# Fitting a nanobody to a bacterial acetyltransferase

A protein surface that mixes positive charges, hydrophobic side chains and exposed backbone poses a chemical problem. Covering its nonpolar groups is favorable, but any polar group that loses its water in the process needs a new partner. Our target, a bacterial GCN5-related N-acetyltransferase, presents such a site across helices and neighboring loops.

Target sequence: MNDIAITRSDNIDLLMFWRMKVLRCVFSIPEGEDTTELERSNRGYYEQHLADGSHIACTANVAGEVIGCGGICFYDEMPSPDNRDGRCAYLMNIYVSEPFRNQGVAKRIVRWLVGQALAQGVGKIYLETSDMARQLYGDLGFNYMKNMMKLEA

The binder is a nanobody (VHH) of 121 residues, with this starting sequence: QLQLVESGGGLVQAGGSMRLSCAASGTVSSGLMGWHRQAPGKQRELVARILDESTYYDDSVKGRFTISRDNTKNTVYLQMNSLKVEDTAVYYCAAGENFNSLLKSDKADYWGQGTQVTVSS

Here is the predicted structure of the unmutated complex.
């Protein structure tokens, strides 16, 4: 019924629009707060990482309208028996407009992004989940990572 | 419960081609399917996998093998071209319940019975 298409995007203006929607939502950024430096930093991120392929971004589309987005970051760690080429992927910036939520759109975005990592042979795929999205990722096979620690600076 | 049935294996001359088929008894919920192989005396290894339109190949077969699927028949294929004696192995169709399957060389939730491919010089 809904013809949802997930497509790669390198259109930085479009990606920035959706990136700021995600940031405002996730960090509860007040309407009217000055986000100039944050926007500049994110635009610079896209300019560098889309160009060298270390970030792949997508949009979700219905009838020509963009209704969501997603992103995946690629990076290296030291090779080990658990990750022999040291390649890693990290999912970020997954968002679906409210009218289209609970219709499987986020799952479609995640499947698409995981597909990009699997096509490159990346076997170490991470994300940071919200409580609301935990079941979605669990159903796809993501598990909590034990023994990860963070230094709060 | 989900059954995978391979076909298409056999004997082929080096440099030749062969196509393997794997029919699934139902829809693979994750959409993740692939091919593994096990040469005599070696461990089973991932050859190729497919998730939707995304494909992955082991370096030893890249450029020579192609994985594809026909969702109307619940069937995945492995087209093998420019075959080498080193490709001789039992080839297994594999499927995953979720994305954790087929990330590692010897892990899958469902396995077929295997089909022998022998490449002679």
């Amino acid at each position: 019924m809904n013809d949802i298409a997930i497509t790669r995007s390198d259109n930085i203006d479009l990606l920035m629009f959706w990136r700021m929607k995600v940031l405002r939502c996730v960090f509860s950024i007040p309407e009217g707060e000055d986000t100039t430096e944050l926007e500049r930093s994110n635009r610079g991120y896209y300019e560098q990482h889309l160009a060298d392929g270390s970030h792949i971004a997508c949009t979700a589309n219905v009838a020509g309208e963009v209704i969501g987005c997603g992103g995946i970051c690629f990076y290296d760690e030291m090779p080990s028996p658990d990750n022999r080429d040291g390649r890693c992927a990290y999912l970020m910036n997954i968002y679906v407009s409210e009218p289209f939520r609970n219709q499987g759109v986020a799952k479609r975005i995640v499947r698409w992004l995981v597909g990009q990592a699997l096509a490159q042979g990346v076997g170490k795929i991470y994300l940071e989940t919200s409580d609301m999205a935990r079941q979605l990722y669990g159903d796809l096979g993501f598990n909590y990572m034990k023994n990860m620690m963070k230094l709060e600076a | 419960q989900l059954q995978l049935v391979e076909s298409g294996g056999g004997l082929v001359q080096a440099g030749g081609s062969m196509r393997l088929s794997c029919a699934a008894s139902g829809t693979v919920s994750s959409g993740l399917m692939g091919w593994h192989r096990q040469a005599p005396g070696k461990q089973r290894e991932l050859v190729a996998r497919i998730l939707d339109e995304s494909t992955y190949y082991d370096d030893s077969v890249k450029g020579r093998f192609t994985i594809s699927r026909d969702n109307t028949k619940n069937t995945v294929y492995l087209q093998m071209n420019s075959l080498k004696v080193e490709d001789t192995a039992v080839y297994y169709c594999a499927a995953g319940e979720n994305f954790n399957s087929l990330l590692k060389s010897d892990k899958a939730d469902y396995w077929g019975q295997g089909t022998q491919v022998t490449v002679s010089s």

Every structure here is predicted, and every binding outcome is computed from those structures rather than measured. Numbering runs sequentially along each chain and follows no antibody scheme.

At the start, all three of the binder's recognition loops reach the target. In CDR1, Ser30 makes a backbone hydrogen bond to target Arg111. In CDR2, Asp52 forms a salt bridge with that arginine, while Arg49, Ser54 and Tyr56 lie along the target stretch from Gly115 to Gly121. In CDR3, Asn98 and Phe99 meet target Leu140, and Leu103 rests against target Leu118.

Each design adds a mutation to the current lead, meaning the best design so far, and is compared with it. The starting nanobody is the first lead.

## Design 1: p.Tyr56Arg

Basically, p.Tyr56Arg pushes predicted binding downward. In the current lead, this CDR2 tyrosine lies against target Ala119, Gln120 and Gly121. With arginine, the complex cannot be modelled reliably, so the new contacts are unknown. A broad ring plausibly covers this helix end better than a flexible, charged chain does. Tyr56 stays.

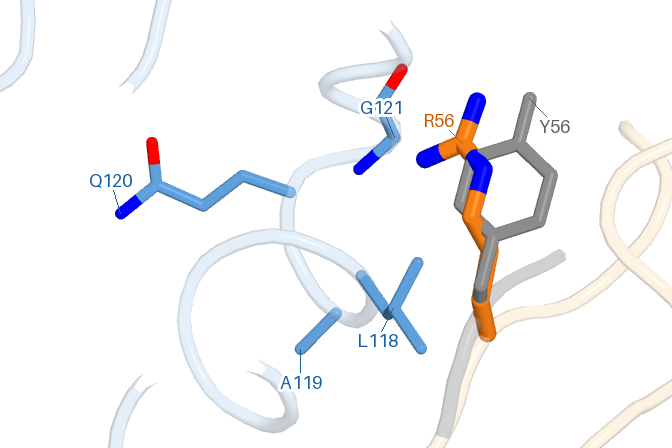
The p.Tyr56Arg site, with the old side chain in gray, the new one in orange, and target Leu118, Ala119, Gln120 and Gly121 in blue. Here and below, any dashes link polar atoms that lie close in one sampled model; the text counts only contacts that most of the models share.

## Design 2: p.Arg49Tyr

What happens to predicted binding with p.Arg49Tyr is that it goes down. Binder Arg49, in CDR2, leans on target Leu118 and donates a hydrogen bond to its backbone. The tyrosine variant has no dependable placement on the target. One inference is that a rigid ring cannot follow the path of a long, flexible, positive side chain. The current lead is unchanged.

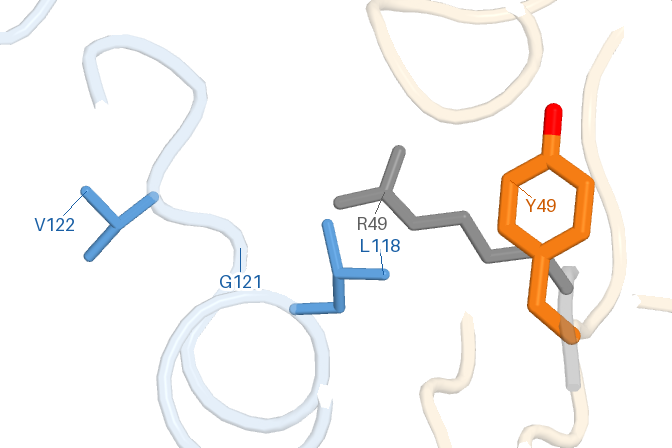
The p.Arg49Tyr mutation beside target Leu118, Gly121 and Val122.

## Design 3: p.Leu51Asn

The p.Leu51Asn variant is predicted to engage the target much less strongly than the current lead does. Binder Leu51, in CDR2, only grazes target Arg111, Val114, Gly115 and Leu118, and the variant yields no trustworthy complex. Such light contacts do not explain so large a loss, though a polar amide may be costly to bury beside nonpolar groups. Leucine is kept.

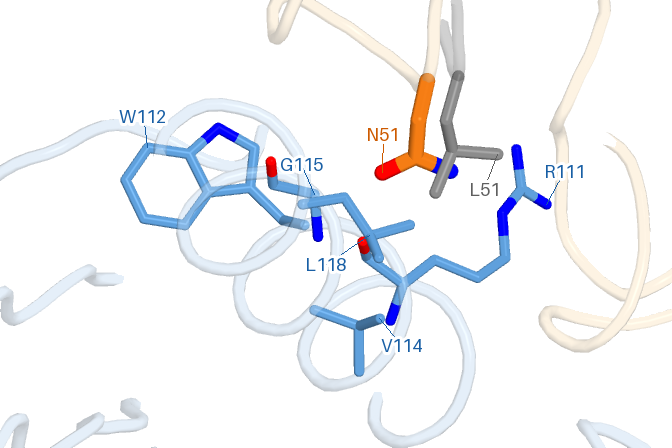
The p.Leu51Asn mutation with target Arg111, Trp112, Val114, Gly115 and Leu118.

## Design 4: p.Phe99Val

For the binder carrying p.Phe99Val, the modelled association is strongly disfavored relative to the current lead. Binder Phe99, in CDR3, sits against target Arg111, Val114 and Leu140, and its main chain hydrogen-bonds with that of Leu140. The variant's binding geometry is uncertain. Valine is hydrophobic too, but it is short and branches next to the backbone, so it may fail to reach this patch. The mutation is dropped.

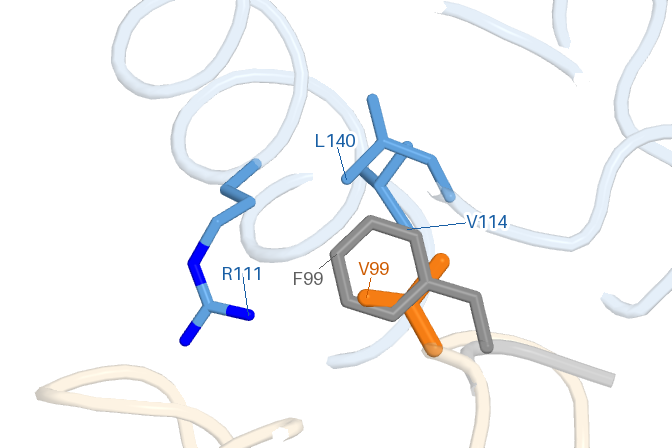
The p.Phe99Val mutation with target Arg111, Val114 and Leu140.

## Design 5: p.Phe99Leu

With p.Phe99Leu, the prediction is a better binder than the current lead. Leucine preserves the phenylalanine's contacts with target Arg111, Val114 and Leu140, including the main-chain hydrogen bond. Elsewhere, binder Asn98 loses its packing against target Leu140, as does binder Leu103 against target Leu118.

The contacts alone therefore do not account for the gain. Leucine reaches farther than valine and is less bulky than phenylalanine, which may suit the available space. This design becomes the current lead.

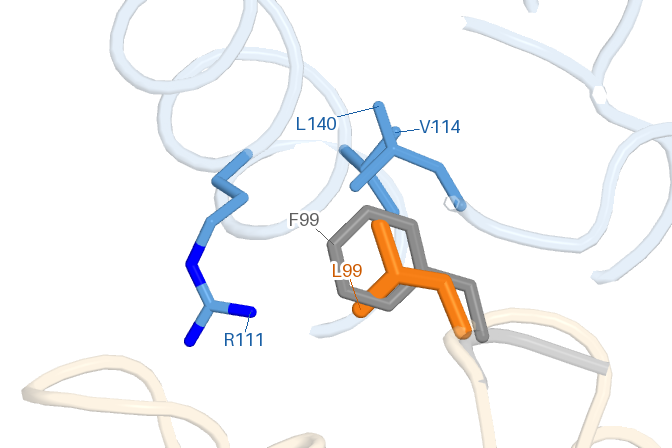
The p.Phe99Leu mutation with target Arg111, Val114 and Leu140.

## Design 6: p.Ser30Asp

In short, p.Ser30Asp pushes computed binding upward. The backbone hydrogen bond from this CDR1 position to target Arg111 persists, and the new carboxylate adds salt bridges with target Lys107 and Arg111. Binder Asn98 also regains its contact with target Leu140, while binder Arg49 loses its hydrogen bond to target Leu118.

Charge complementarity is the likely source of the benefit, since an acid now faces a basic stretch of helix. The current lead becomes p.Ser30Asp/p.Phe99Leu.

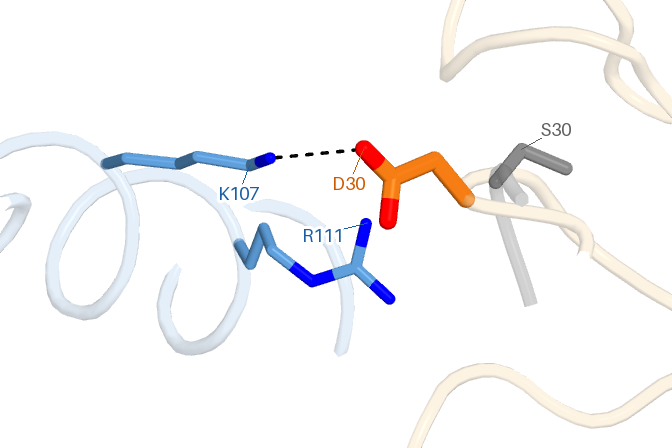
The p.Ser30Asp mutation beside target Lys107 and Arg111.

## Design 7: p.Gly31Asp

What happens to modelled binding with p.Gly31Asp is that it falls sharply. Binder Gly31, in CDR1, just brushes target Arg111. The aspartate finds no lasting partner on the target, and neighboring binder Asp30 loses its salt bridge with Arg111.

Adjacent acids may repel each other, or the loop may need a conformation that only glycine adopts easily. Either way, being near a basic patch is not enough to make a negative charge useful. Gly31 stays.

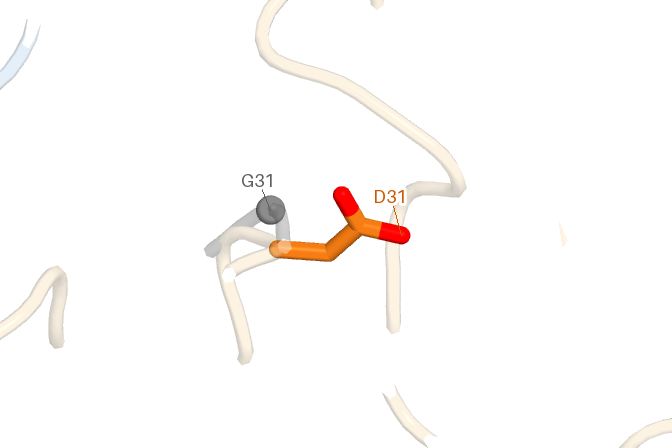
The p.Gly31Asp site, with no target residue near enough to be drawn.

## Design 8: p.Leu51Tyr

The p.Leu51Tyr variant is expected to engage the target far less strongly than the current lead does. In that lead, binder Leu51 now nestles against target Val114 and Leu118. No reliable arrangement emerges for tyrosine, whose ring may be too large for the space and whose hydroxyl may lack a partner. The mutation is set aside.

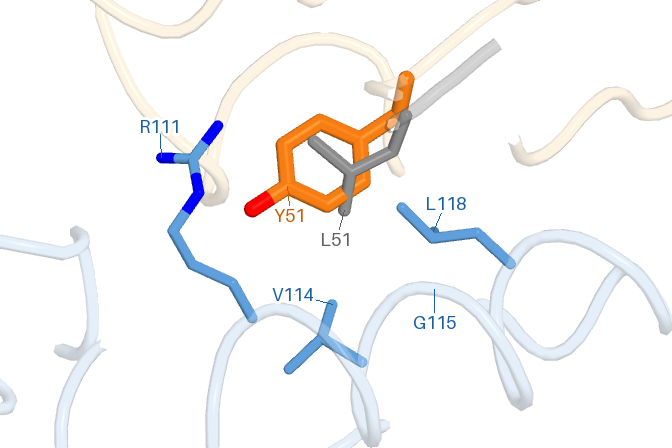
The p.Leu51Tyr mutation with target Arg111, Val114, Gly115 and Leu118.

## Design 9: p.Asp30Tyr

For the binder carrying p.Asp30Tyr, predicted association is heavily disfavored relative to the current lead. Tyrosine keeps the backbone hydrogen bond to target Arg111 but forfeits the salt bridges with target Lys107 and Arg111. Serine, aspartate and tyrosine all make that backbone bond, which points to charge as aspartate's advantage. The ring's bulk may add a further penalty. Asp30 is retained.

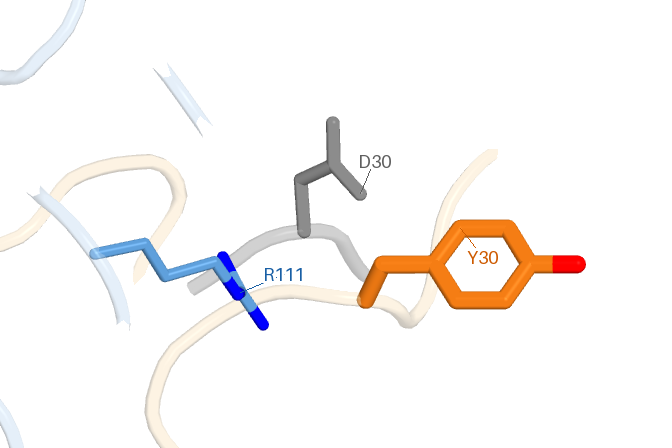
The p.Asp30Tyr mutation beside target Arg111, with the old binder superimposed on the new pose.

## Design 10: p.Leu51Ser

With p.Leu51Ser, the prediction is a much poorer binder than the current lead. The mutation removes the leucine that meets target Val114 and Leu118, and the variant cannot be placed with confidence. Serine is small, so crowding is an unlikely cause. As with asparagine, the loss of a fitted nonpolar surface is more plausible. The lead keeps Leu51.

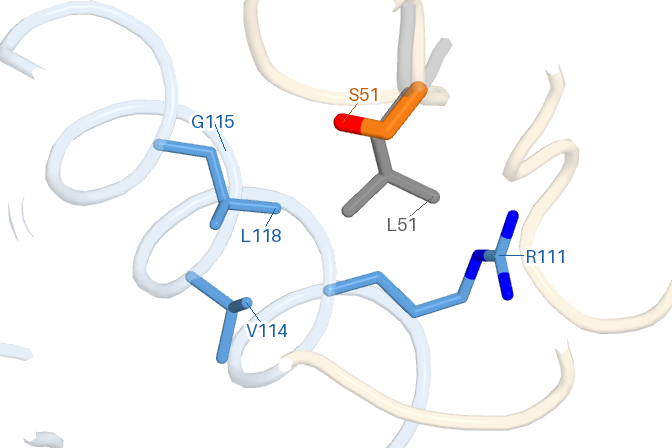
The p.Leu51Ser variant superimposed on the earlier design's pose, with target Arg111, Val114, Gly115 and Leu118.

## Design 11: p.Leu51Phe

Basically, p.Leu51Phe pushes predicted binding steeply downward. Where leucine contacts target Val114 and Leu118, phenylalanine lies against Arg111, Gly115 and Leu118. Binder Asp30 also loses its salt bridge with target Lys107.

The ring seems to sit differently and disturb its surroundings. Together with the asparagine, serine and tyrosine results, this suggests that the position needs leucine's shape as well as its hydrophobicity. The current lead stands.

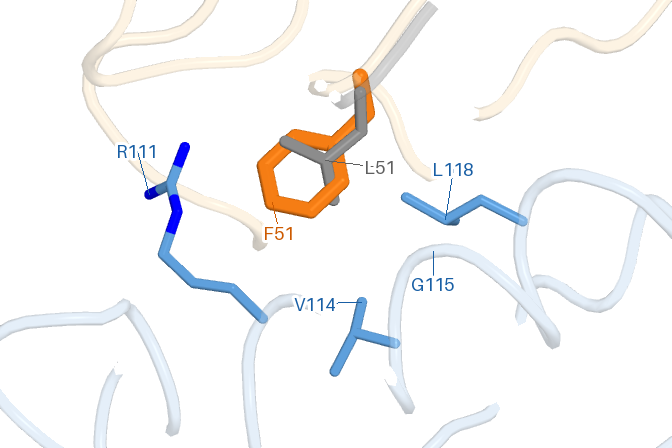
The p.Leu51Phe mutation with target Arg111, Val114, Gly115 and Leu118.

## Design 12: p.Asn100Thr

What happens to computed binding with p.Asn100Thr is that it drops. Both asparagine and threonine at this CDR3 position rest against target Gly141, so the contacts leave the difference unexplained. Threonine's branching may favor a different local backbone shape, but that is conjecture. Asn100 stays.

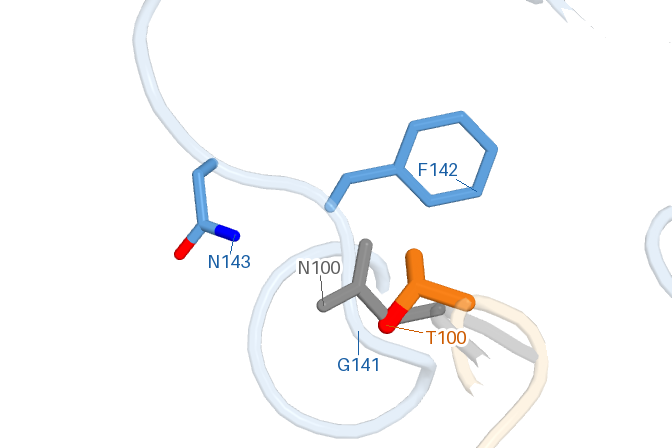
The p.Asn100Thr mutation beside target Gly141, Phe142 and Asn143.

## Design 13: p.Leu99Glu

The p.Leu99Glu variant is predicted to engage the target far less strongly than the current lead does. In the lead, binder Leu99 contacts target Val114 and Leu140 and shares a main-chain hydrogen bond with Leu140. The glutamate variant gives no credible bound structure. Although target Lys107 and Arg111 are nearby, a carboxylate here would probably have to shed water against nonpolar side chains. Leu99 is kept.

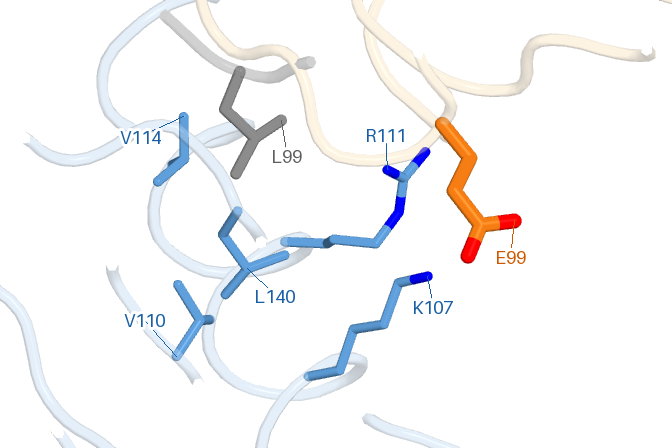
The p.Leu99Glu variant superimposed on the earlier design's pose, with target Lys107, Val110, Arg111, Val114 and Leu140.

## Design 14: p.Asn98Gly

For the binder carrying p.Asn98Gly, computed association is disfavored relative to the current lead. Binder Asn98, in CDR3, covers target Leu140 and Gly141, whereas glycine makes only glancing contact with Leu140. Removing the side chain likely costs useful packing, and it may also loosen the loop beside binder Leu99. The mutation is not carried forward.

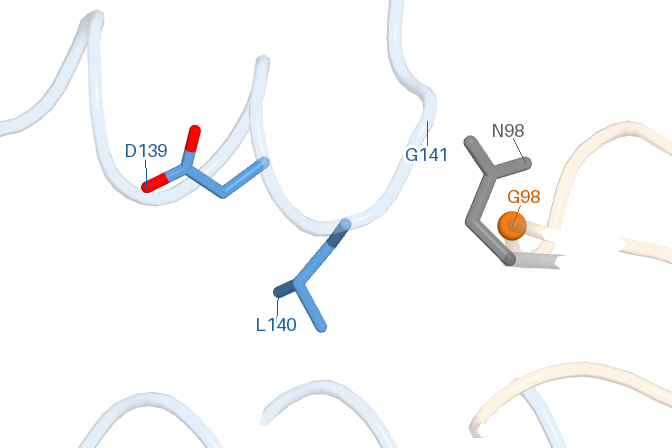
The p.Asn98Gly mutation beside target Asp139, Leu140 and Gly141.

## Design 15: p.Arg49Lys

With p.Arg49Lys, the prediction is a better binder than the current lead. In that lead, binder Arg49 no longer has its original hydrogen bond and only skims target Leu118 and Gly121. Lysine settles against Leu118.

Unlike tyrosine, lysine preserves both positive charge and flexibility, and its smaller tip may let its hydrocarbon chain approach more closely than arginine's can. The mutation is kept.

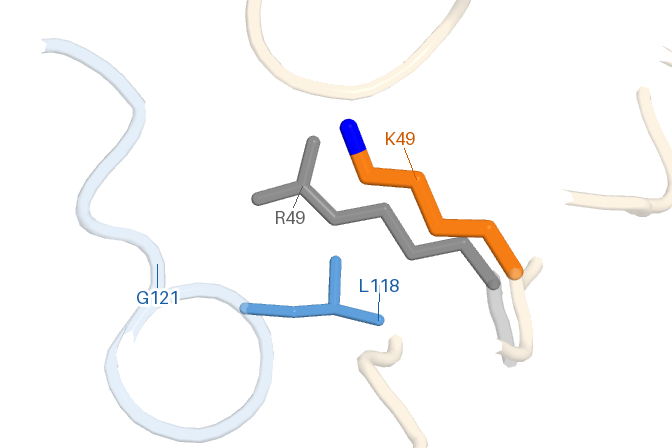
The p.Arg49Lys mutation beside target Leu118 and Gly121.

## The resulting binder: p.Ser30Asp/p.Arg49Lys/p.Phe99Leu

Design 15 is the best overall. It is predicted to bind far better than the starting nanobody, and its interface is modelled with confidence.

Final sequence: QLQLVESGGGLVQAGGSMRLSCAASGTVSDGLMGWHRQAPGKQRELVAKILDESTYYDDSVKGRFTISRDNTKNTVYLQMNSLKVEDTAVYYCAAGENLNSLLKSDKADYWGQGTQVTVSS

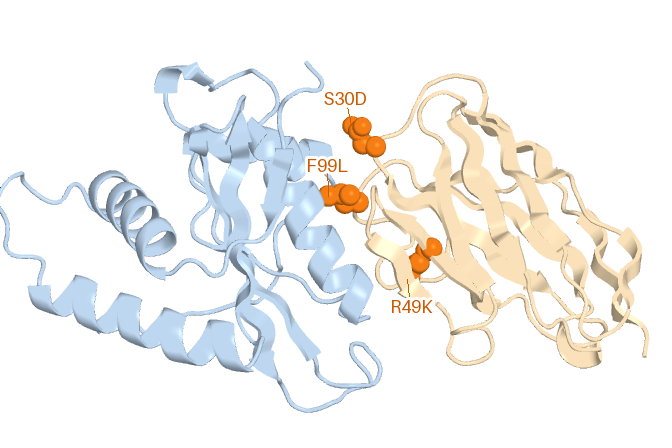
The whole final complex, with the target in pale blue, the binder in pale orange, and side chains that differ from the start as orange spheres.

## What this target wants from a binder

At the basic part of the site, the predictions favor precisely placed acids. In the final model, binder Asp30 forms a salt bridge with target Lys107 and a backbone hydrogen bond to target Arg111, while the salt bridge to Arg111 comes from binder Asp52.

At the hydrophobic part, they favor medium-sized aliphatic side chains: binder Leu51 against target Val114, and binder Leu99 against target Val114 and Leu140, with its main chain bonded to Leu140. A flexible lysine at binder position 49 suits target Leu118. Around these, the preferred binder residues are Tyr56, against target Leu118, Gln120 and Gly121, and Asn98 and Asn100, beside target Gly141.

Other contacts appear in the model but, like that of Asp52, are untested by mutation. Binder Leu32 and Leu103 help cover target Leu118, binder Ser54 hydrogen-bonds to the backbone of target Gly115, and binder Lys104 meets target Asn83 and Gly123.

In the binder, the predictions argue most strongly against aromatic or small polar residues at 51, valine or glutamate at 99, tyrosine at 30 and an extra acid at 31. They also disfavor tyrosine at 49, arginine at 56, glycine at 98 and threonine at 100. Overall, they favor leucine-sized packing on the nonpolar patch, with negative charge only where it can reach a positive partner.